# Mutating a helical minibinder against an OsmC family protein

The surface this 93-residue minibinder covered on its target, an OsmC family protein from Rhodocytophaga, was mostly helical: a hydrophobic patch bordered by polar and basic side chains, with the target's N-terminal loop to one side.

Target sequence: MNSSAKKVLVVVEKDTFTASIRTHTHSFTIDEPIEVGGNNLGPDPYEVLLGALGACTAITLRMYAANKGWPLTRISVSLAHQKIYNQDCQNCEQNSARLDNIEKVLYLEGNLSEMQLERLKIIADKCPVHKTLVAGMSITSSLAVPPV

Starting binder: GEEEEEIAQAYHDILQAKFRRLRELLHQAKARARRRGEGAEARLEQLDEFQEALFDIELALFAAFPTGNPTEERLERILEAHARLYDAFLASQ

In silico complex, binder last:
Amino acid sequence: MNSSAKKVLVVVEKDTFTASIRTHTHSFTIDEPIEVGGNNLGPDPYEVLLGALGACTAITLRMYAANKGWPLTRISVSLAHQKIYNQDCQNCEQNSARLDNIEKVLYLEGNLSEMQLERLKIIADKCPVHKTLVAGMSITSSLAVPPV
Amino acid sequence: GEEEEEIAQAYHDILQAKFRRLRELLHQAKARARRRGEGAEARLEQLDEFQEALFDIELALFAAFPTGNPTEERLERILEAHARLYDAFLASQ
Repeated sequence: MNSSAKKVLVVVEKDTFTASIRTHTHSFTIDEPIEVGGNNLGPDPYEVLLGALGACTAITLRMYAANKGWPLTRISVSLAHQKIYNQDCQNCEQNSARLDNIEKVLYLEGNLSEMQLERLKIIADKCPVHKTLVAGMSITSSLAVPPV
Repeated sequence: GEEEEEIAQAYHDILQAKFRRLRELLHQAKARARRRGEGAEARLEQLDEFQEALFDIELALFAAFPTGNPTEERLERILEAHARLYDAFLASQ
């Protein structure tokens, strides 16, 4: 069923929020702003979440334009995250269903018609990260001893 | 393990080459249809449908790798979907 999964290692040392992230071939830093006790040495976790969604969106659009032979040049995606209240939930008392909302704004450059732009807008929501976030996921935790 | 990574990479490389080939054939077929005139609208619509189907397969491969190497069974289904699309395109020529 499963092949070997790609792993990401995250390390936060003593007395800091600064997170060192290592993938198979790359590394980067996530941190928190100074005003909440971080060192501001990298984007915060939610900024990275938005960045991952935006990158996946842009890659998906690039793939589609190449498939169609459309002259899409620059792709820019602006993302904002906020919580909204679910107005249709009438029995949500102490645990009101609040939705995390992410707004994606697409800036698509190139010699493209209005119909091509509208199609690209539809394709933007097909990216795998978008689908995963909308569908949700199972997250589990366990404790382990570091390997020797 | 290493064998599973090697197998998944081999499928990926083969599939990418097949995707490039079919994409080129579809672009060429659309160019020919545009030059023909009579009956071109129906053929162009059919070729657009082939392009959309190919994109769905390309996206399935892209989605298969985000958190690890996909199973050989999953990669075989993607390969089979491409093979069926390719055969349908050839039959439509």

All structures and outcomes here were computed from predicted interfaces, and none was measured. Each variant was made from the best design so far, called the template, and every mutation was in the binder.

## 1. G68I and N69Y

In the loop after helix 2, G68 grazed target S4, A5 and K6, while N69 made a backbone-to-backbone hydrogen bond with S4. The short version for this pair: likely worse binding, so the template stayed.

That bond disappeared, as did the packing of binder T71 against target N2. The bulkier side chains may have distorted the loop, though neither was tested alone.

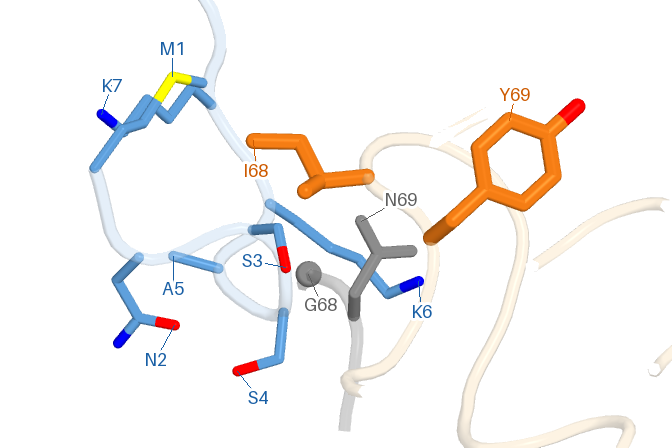
G68I and N69Y beside target residues M1 to K7, with old side chains gray, new ones orange and target residues blue. Dashes in these pictures mark polar contacts in a single prediction; a bond that most other predictions lack is treated as absent in the text.

## 2. R23I and D56E

R23 in helix 1 rested against target N67, and D56 in helix 2 just reached target K126. Carrying both mutations, the binder was predicted to bind better, and it became the template.

I23 kept the N67 contact, and E56 formed a salt bridge with K126, although binder F55 slipped off N67. Glutamate's extra reach plausibly helped, as might removing an arginine near a basic surface, but the credit could not be divided.

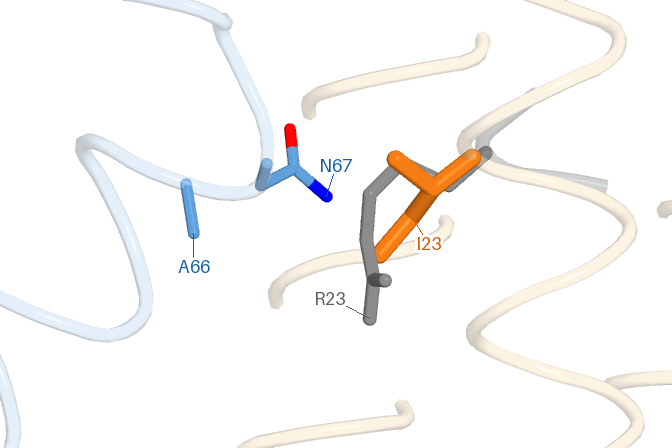
R23I with target A66 and N67.

## 3. E5T and G68V

E5 in helix 1 had no consistent partner, and loop residue G68 brushed target A5 and K6. When these mutations were applied, predicted binding went down, and they were dropped.

V68 packed against A5, while T5 stayed free. Both variants replacing G68 had lost ground, suggesting that the loop needed glycine's flexibility, though each carried a second mutation.

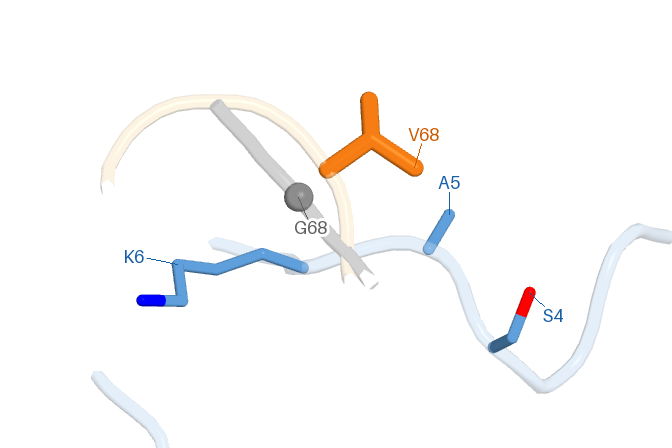
G68V with target S4, A5 and K6.

## 4. H27R and F62M

H27 in helix 1 hydrogen-bonded to the backbone of target N67, and F62 in helix 2 sat against target C56, I59, M63 and P128. Computed against the template, the outcome was strongly negative for binding.

R27 only skimmed the target, and M62 lost C56. Binder Q51 also lost its backbone hydrogen bond to N67, although F55 picked up target T60. Either the weakened polar network or the missing ring could have been responsible.

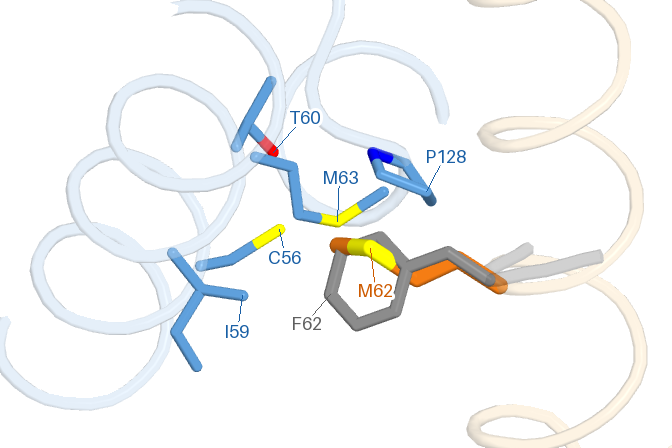
F62M with target C56, I59, T60, M63 and P128.

## 5. P66L

P66, near the end of helix 2, made only glancing contact with target K6. The P66L variant was predicted to bind more avidly than the template and replaced it.

L66 packed against target P128, and binder F55 regained target N67. Leucine probably extended the hydrophobic face, and removing proline may also have steadied the helix.

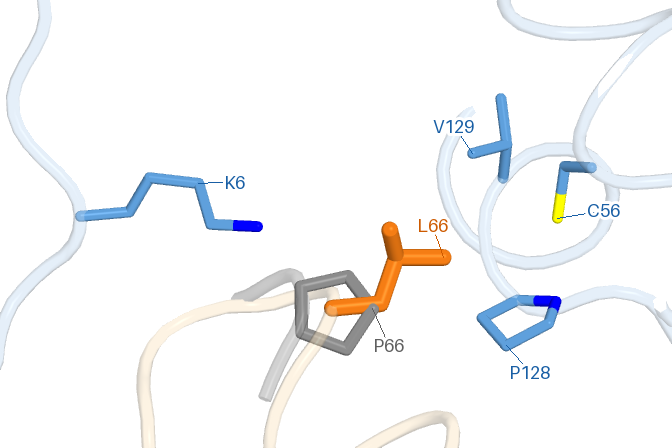
P66L with target K6, C56, P128 and V129.

## 6. I14L and E80Q

Neither I14 in helix 1 nor E80 in helix 3 consistently touched the target. In short, binding was likely unchanged, and the template stayed.

The replacements also lay outside the interface, which probably explained the indifference.

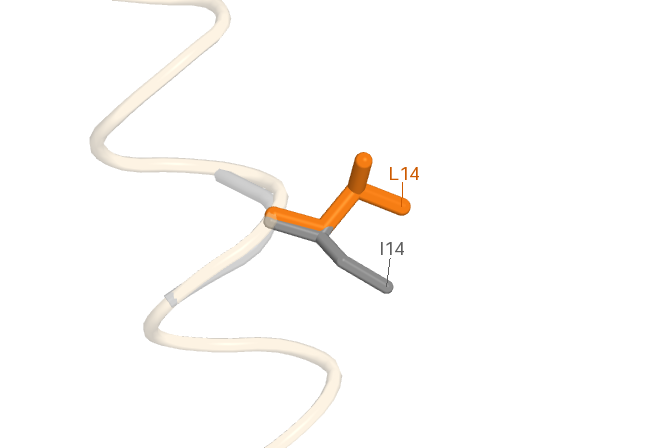
I14L, with no target residue near enough to draw.

## 7. E4L and I23Q

In helix 1, E4 hydrogen-bonded to target S3 and I23 leaned on target N67. With these mutations, the binder was impaired in predicted binding relative to the template.

Both contacts became marginal. Leucine has no side-chain group for hydrogen bonding, and flexible glutamine may have packed less firmly than isoleucine. Either loss could have mattered.

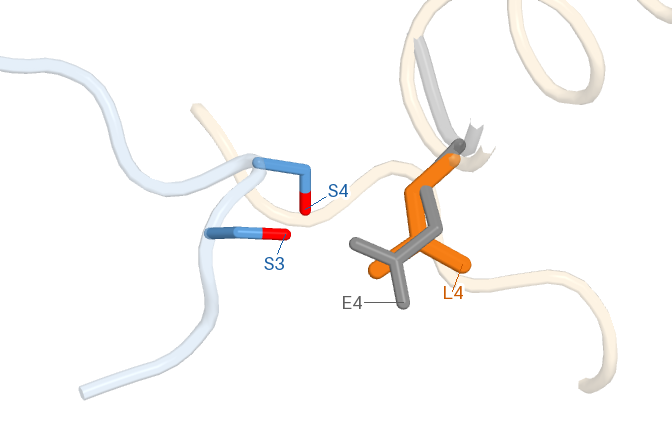
E4L with target S3 and S4.

## 8. I14L and R84E

Like I14, R84 in helix 3 had no lasting target contact. With both mutations applied, modelled binding stayed flat, and neither was kept.

Neither new residue engaged the target, so even the charge reversal was presumably too remote to matter.

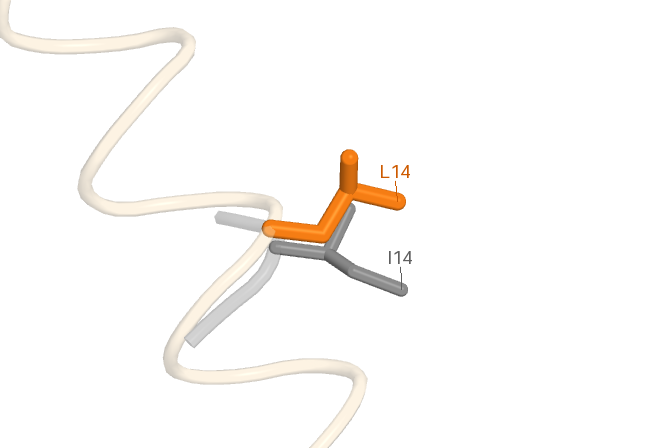
I14L, with no target residue in drawing range.

## 9. L59F and L66M

In helix 2, L59 lay against target K126 and L66 against target P128. Compared with the template, the computed effect on binding was strongly negative.

F59 added target T60, C127 and P128, and M66 added C56. However, binder F62 lost C56, A63 lost P128, and Q51 lost its backbone hydrogen bond to target N67. The newcomers seemed to have gained contacts by displacing well-placed neighbors.

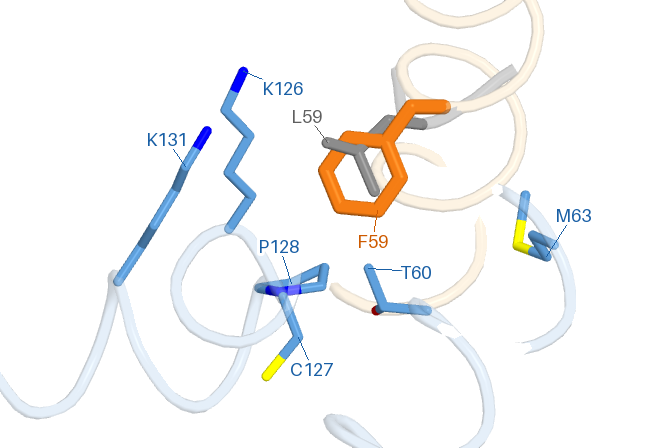
L59F with target T60, M63, K126, C127, P128 and K131.

## 10. F55L

F55, in the middle of helix 2, nestled among target M63, Y64, N67 and I123. The F55L variant was expected to bind far less avidly than the template.

No reliable binding arrangement emerged, so there were no new contacts to read. Leucine, though hydrophobic, probably could not replace the ring's broad, flat surface.

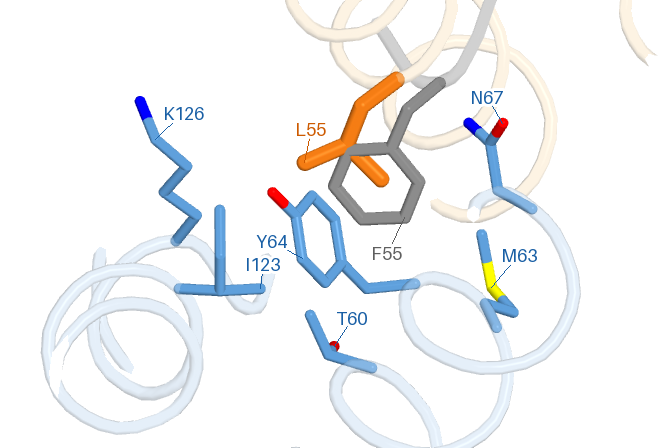
F55L with target M63, Y64, N67, I123 and their neighbors.

## 11. F55W

This mutation enlarged the ring that touched target M63, Y64, N67 and I123. The short version for F55W: likely much worse binding.

W55 traded M63 for K126. Binder I23 came off target N67, and E56 lost its salt bridge to K126. Aromatic character alone was apparently insufficient, and the larger ring may have shifted the binder.

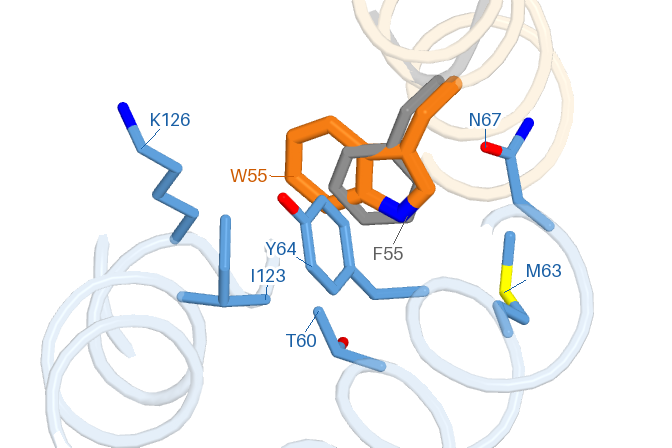
F55W with target residues including M63, Y64, I123 and K126.

## 12. F55I

Here a beta-branched side chain replaced the phenylalanine in that same patch. Carrying F55I, the binder was severely impaired in predicted binding.

I55 touched target Y64, N67 and K68 but missed M63 and I123, and binder Q51 and F62 also lost contacts. With smaller, larger and branched replacements all faring badly, the site appeared to select for phenylalanine's shape.

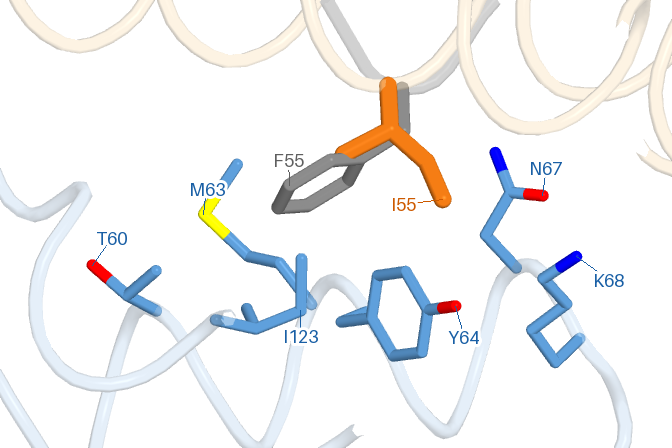
F55I with target residues including M63, Y64, N67, K68 and I123.

## 13. F62G

F62 covered target C56, I59, M63 and P128. Once glycine took its place, predicted binding fell sharply.

The binder could no longer be placed with confidence. Removing the side chain probably cost a hydrophobic anchor, and glycine may also have loosened helix 2.

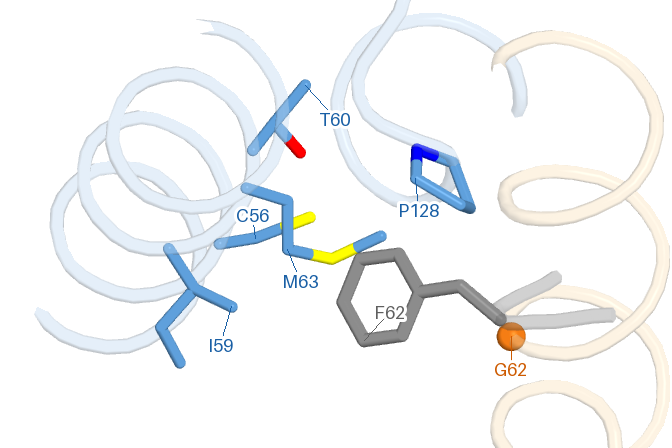
F62G with target C56, I59, T60, M63 and P128.

## 14. E5D and D48Q

In this template, E5 lightly touched target S3 and S4, while D48 in helix 2 formed a salt bridge with target K68. The computed outcome was strongly negative for binding.

The modelled complex was too uncertain for contacts to explain why. Losing the charge opposite K68 was a plausible contributor, but E5D could not be excluded.

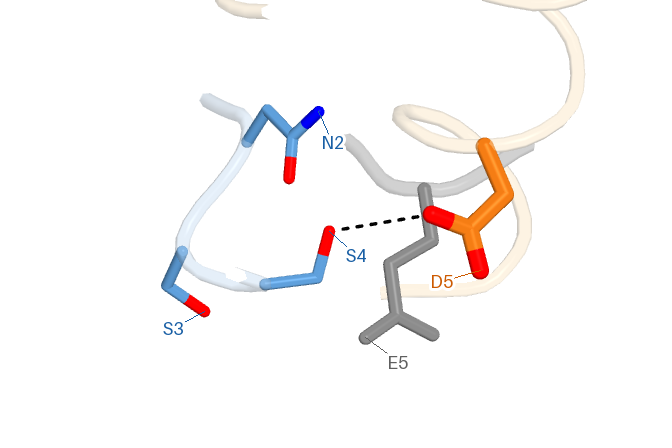
E5D with target N2, S3 and S4.

## 15. D48S and L66E

D48 paired with target K68, and L66 rested on target P128. This variant was predicted to bind less avidly than the template.

S48 scarcely reached K68, while E66 still touched P128. The lost salt bridge and a carboxylate on a nonpolar surface were both plausible costs. The drop was smaller than in variant 14, so losing D48's charge probably did not explain all of that earlier result.

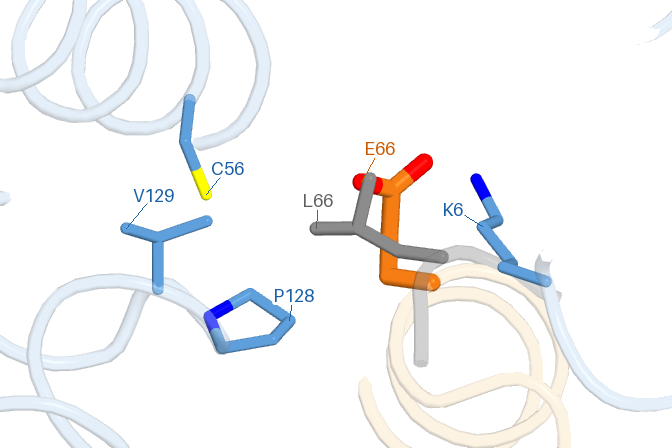
L66E with target K6, C56, P128 and V129.

## 16. A60Q

A60 lay on helix 2 without a regular target partner. The short version for A60Q: likely no change in binding, and it was not kept.

Q60 found no partner either, presumably because it pointed away from the binding face.

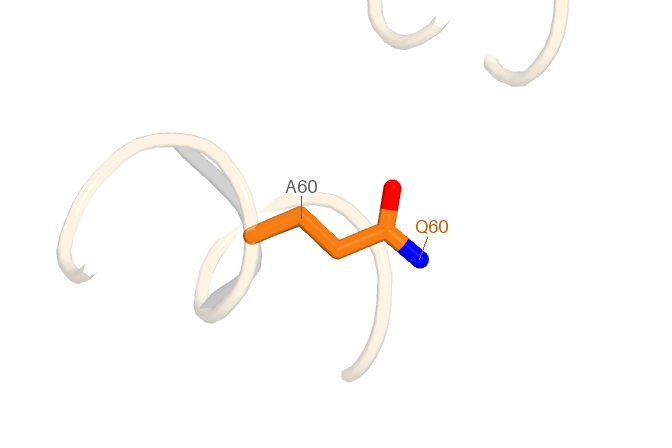
A60Q, with no target residue close enough to show.

## 17. E4Y and F62V

E4 hydrogen-bonded to target S3, and F62 spanned target C56, I59, M63 and P128. Carrying this pair, the binder was modelled as binding far worse than the template.

Y4 made no stable contact, V62 retained only M63, and binder F55 lost target N67. Valine was probably too short to span the patch, consistent with the other F62 replacements, though E4Y may have contributed.

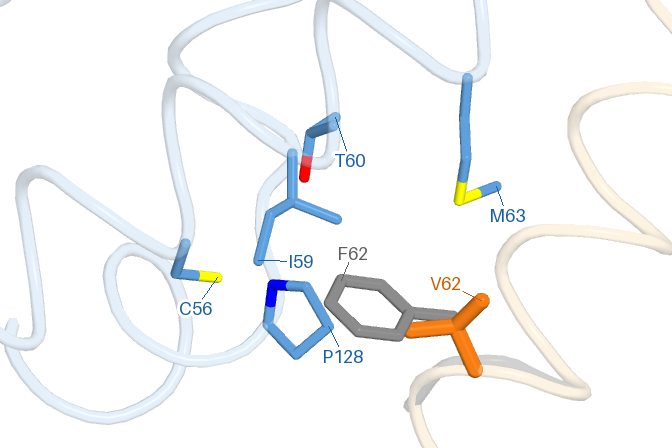
F62V with target C56, I59, T60, M63 and P128.

## 18. E80Q

E80 in helix 3 sat clear of the interface. With E80Q applied alone, predicted binding stayed flat, and the template was retained.

Q80 also made no sustained contact. As in variant 6, this charge seemed unimportant to the interface.

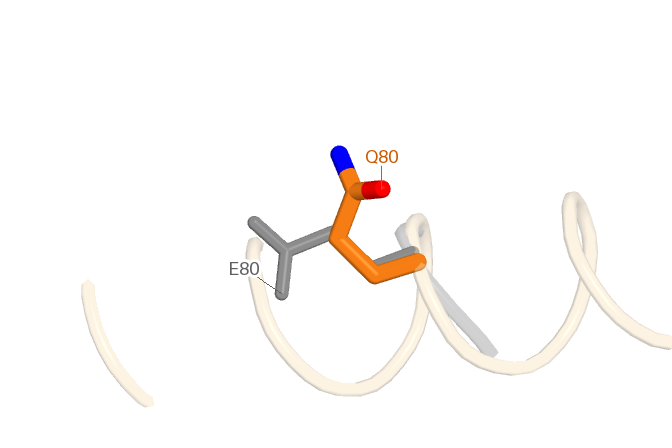
E80Q, with no target residue near enough to appear.

## The final design and what the target wanted

The best design was variant 5, carrying R23I, D56E and P66L. Its predicted binding was far better than that of the starting binder, and its interface was modelled with confidence.

Final binder: GEEEEEIAQAYHDILQAKFRRLIELLHQAKARARRRGEGAEARLEQLDEFQEALFEIELALFAAFLTGNPTEERLERILEAHARLYDAFLASQ

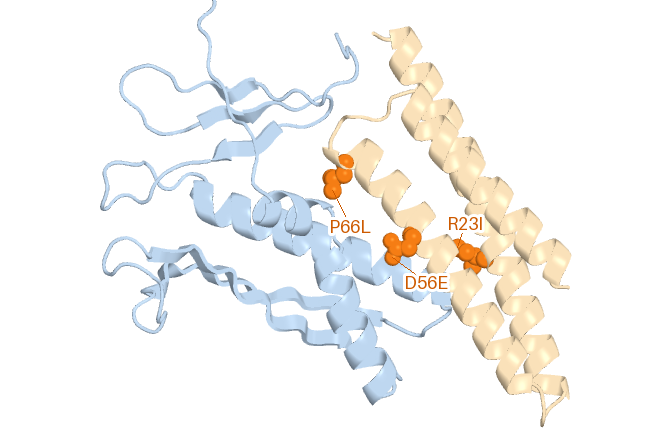
The final complex, with the target pale blue, the binder pale orange and side chains differing from the start as orange spheres.

The predictions favored a hydrophobic stripe along binder helix 2, anchored by phenylalanines: F55 against target M63, Y64, N67 and I123, and F62 against target C56, I59, M63 and P128. Binder L59, A63 and L66 continued it over target K126 and P128, with leucine at 66 the only improvement isolated by a single mutation.

Around that stripe, the favored design answered the target's basic rim with acids: binder D48 paired with K68, E52 with K68 and R119, and E56 with K126. Target N67 was held by hydrogen bonds from binder H27, Q51 and E58, with I23 packed alongside.

The predictions argued against resizing F55 or removing the ring at 62. Less directly, through paired mutations, they discouraged crowding position 59, neutralizing 48, charging 66, giving up the hydrogen bonds from 4 and 27, or adding bulk at 68. The mutations tried off the interface, at 14, 60, 80 and 84, offered no predicted gain.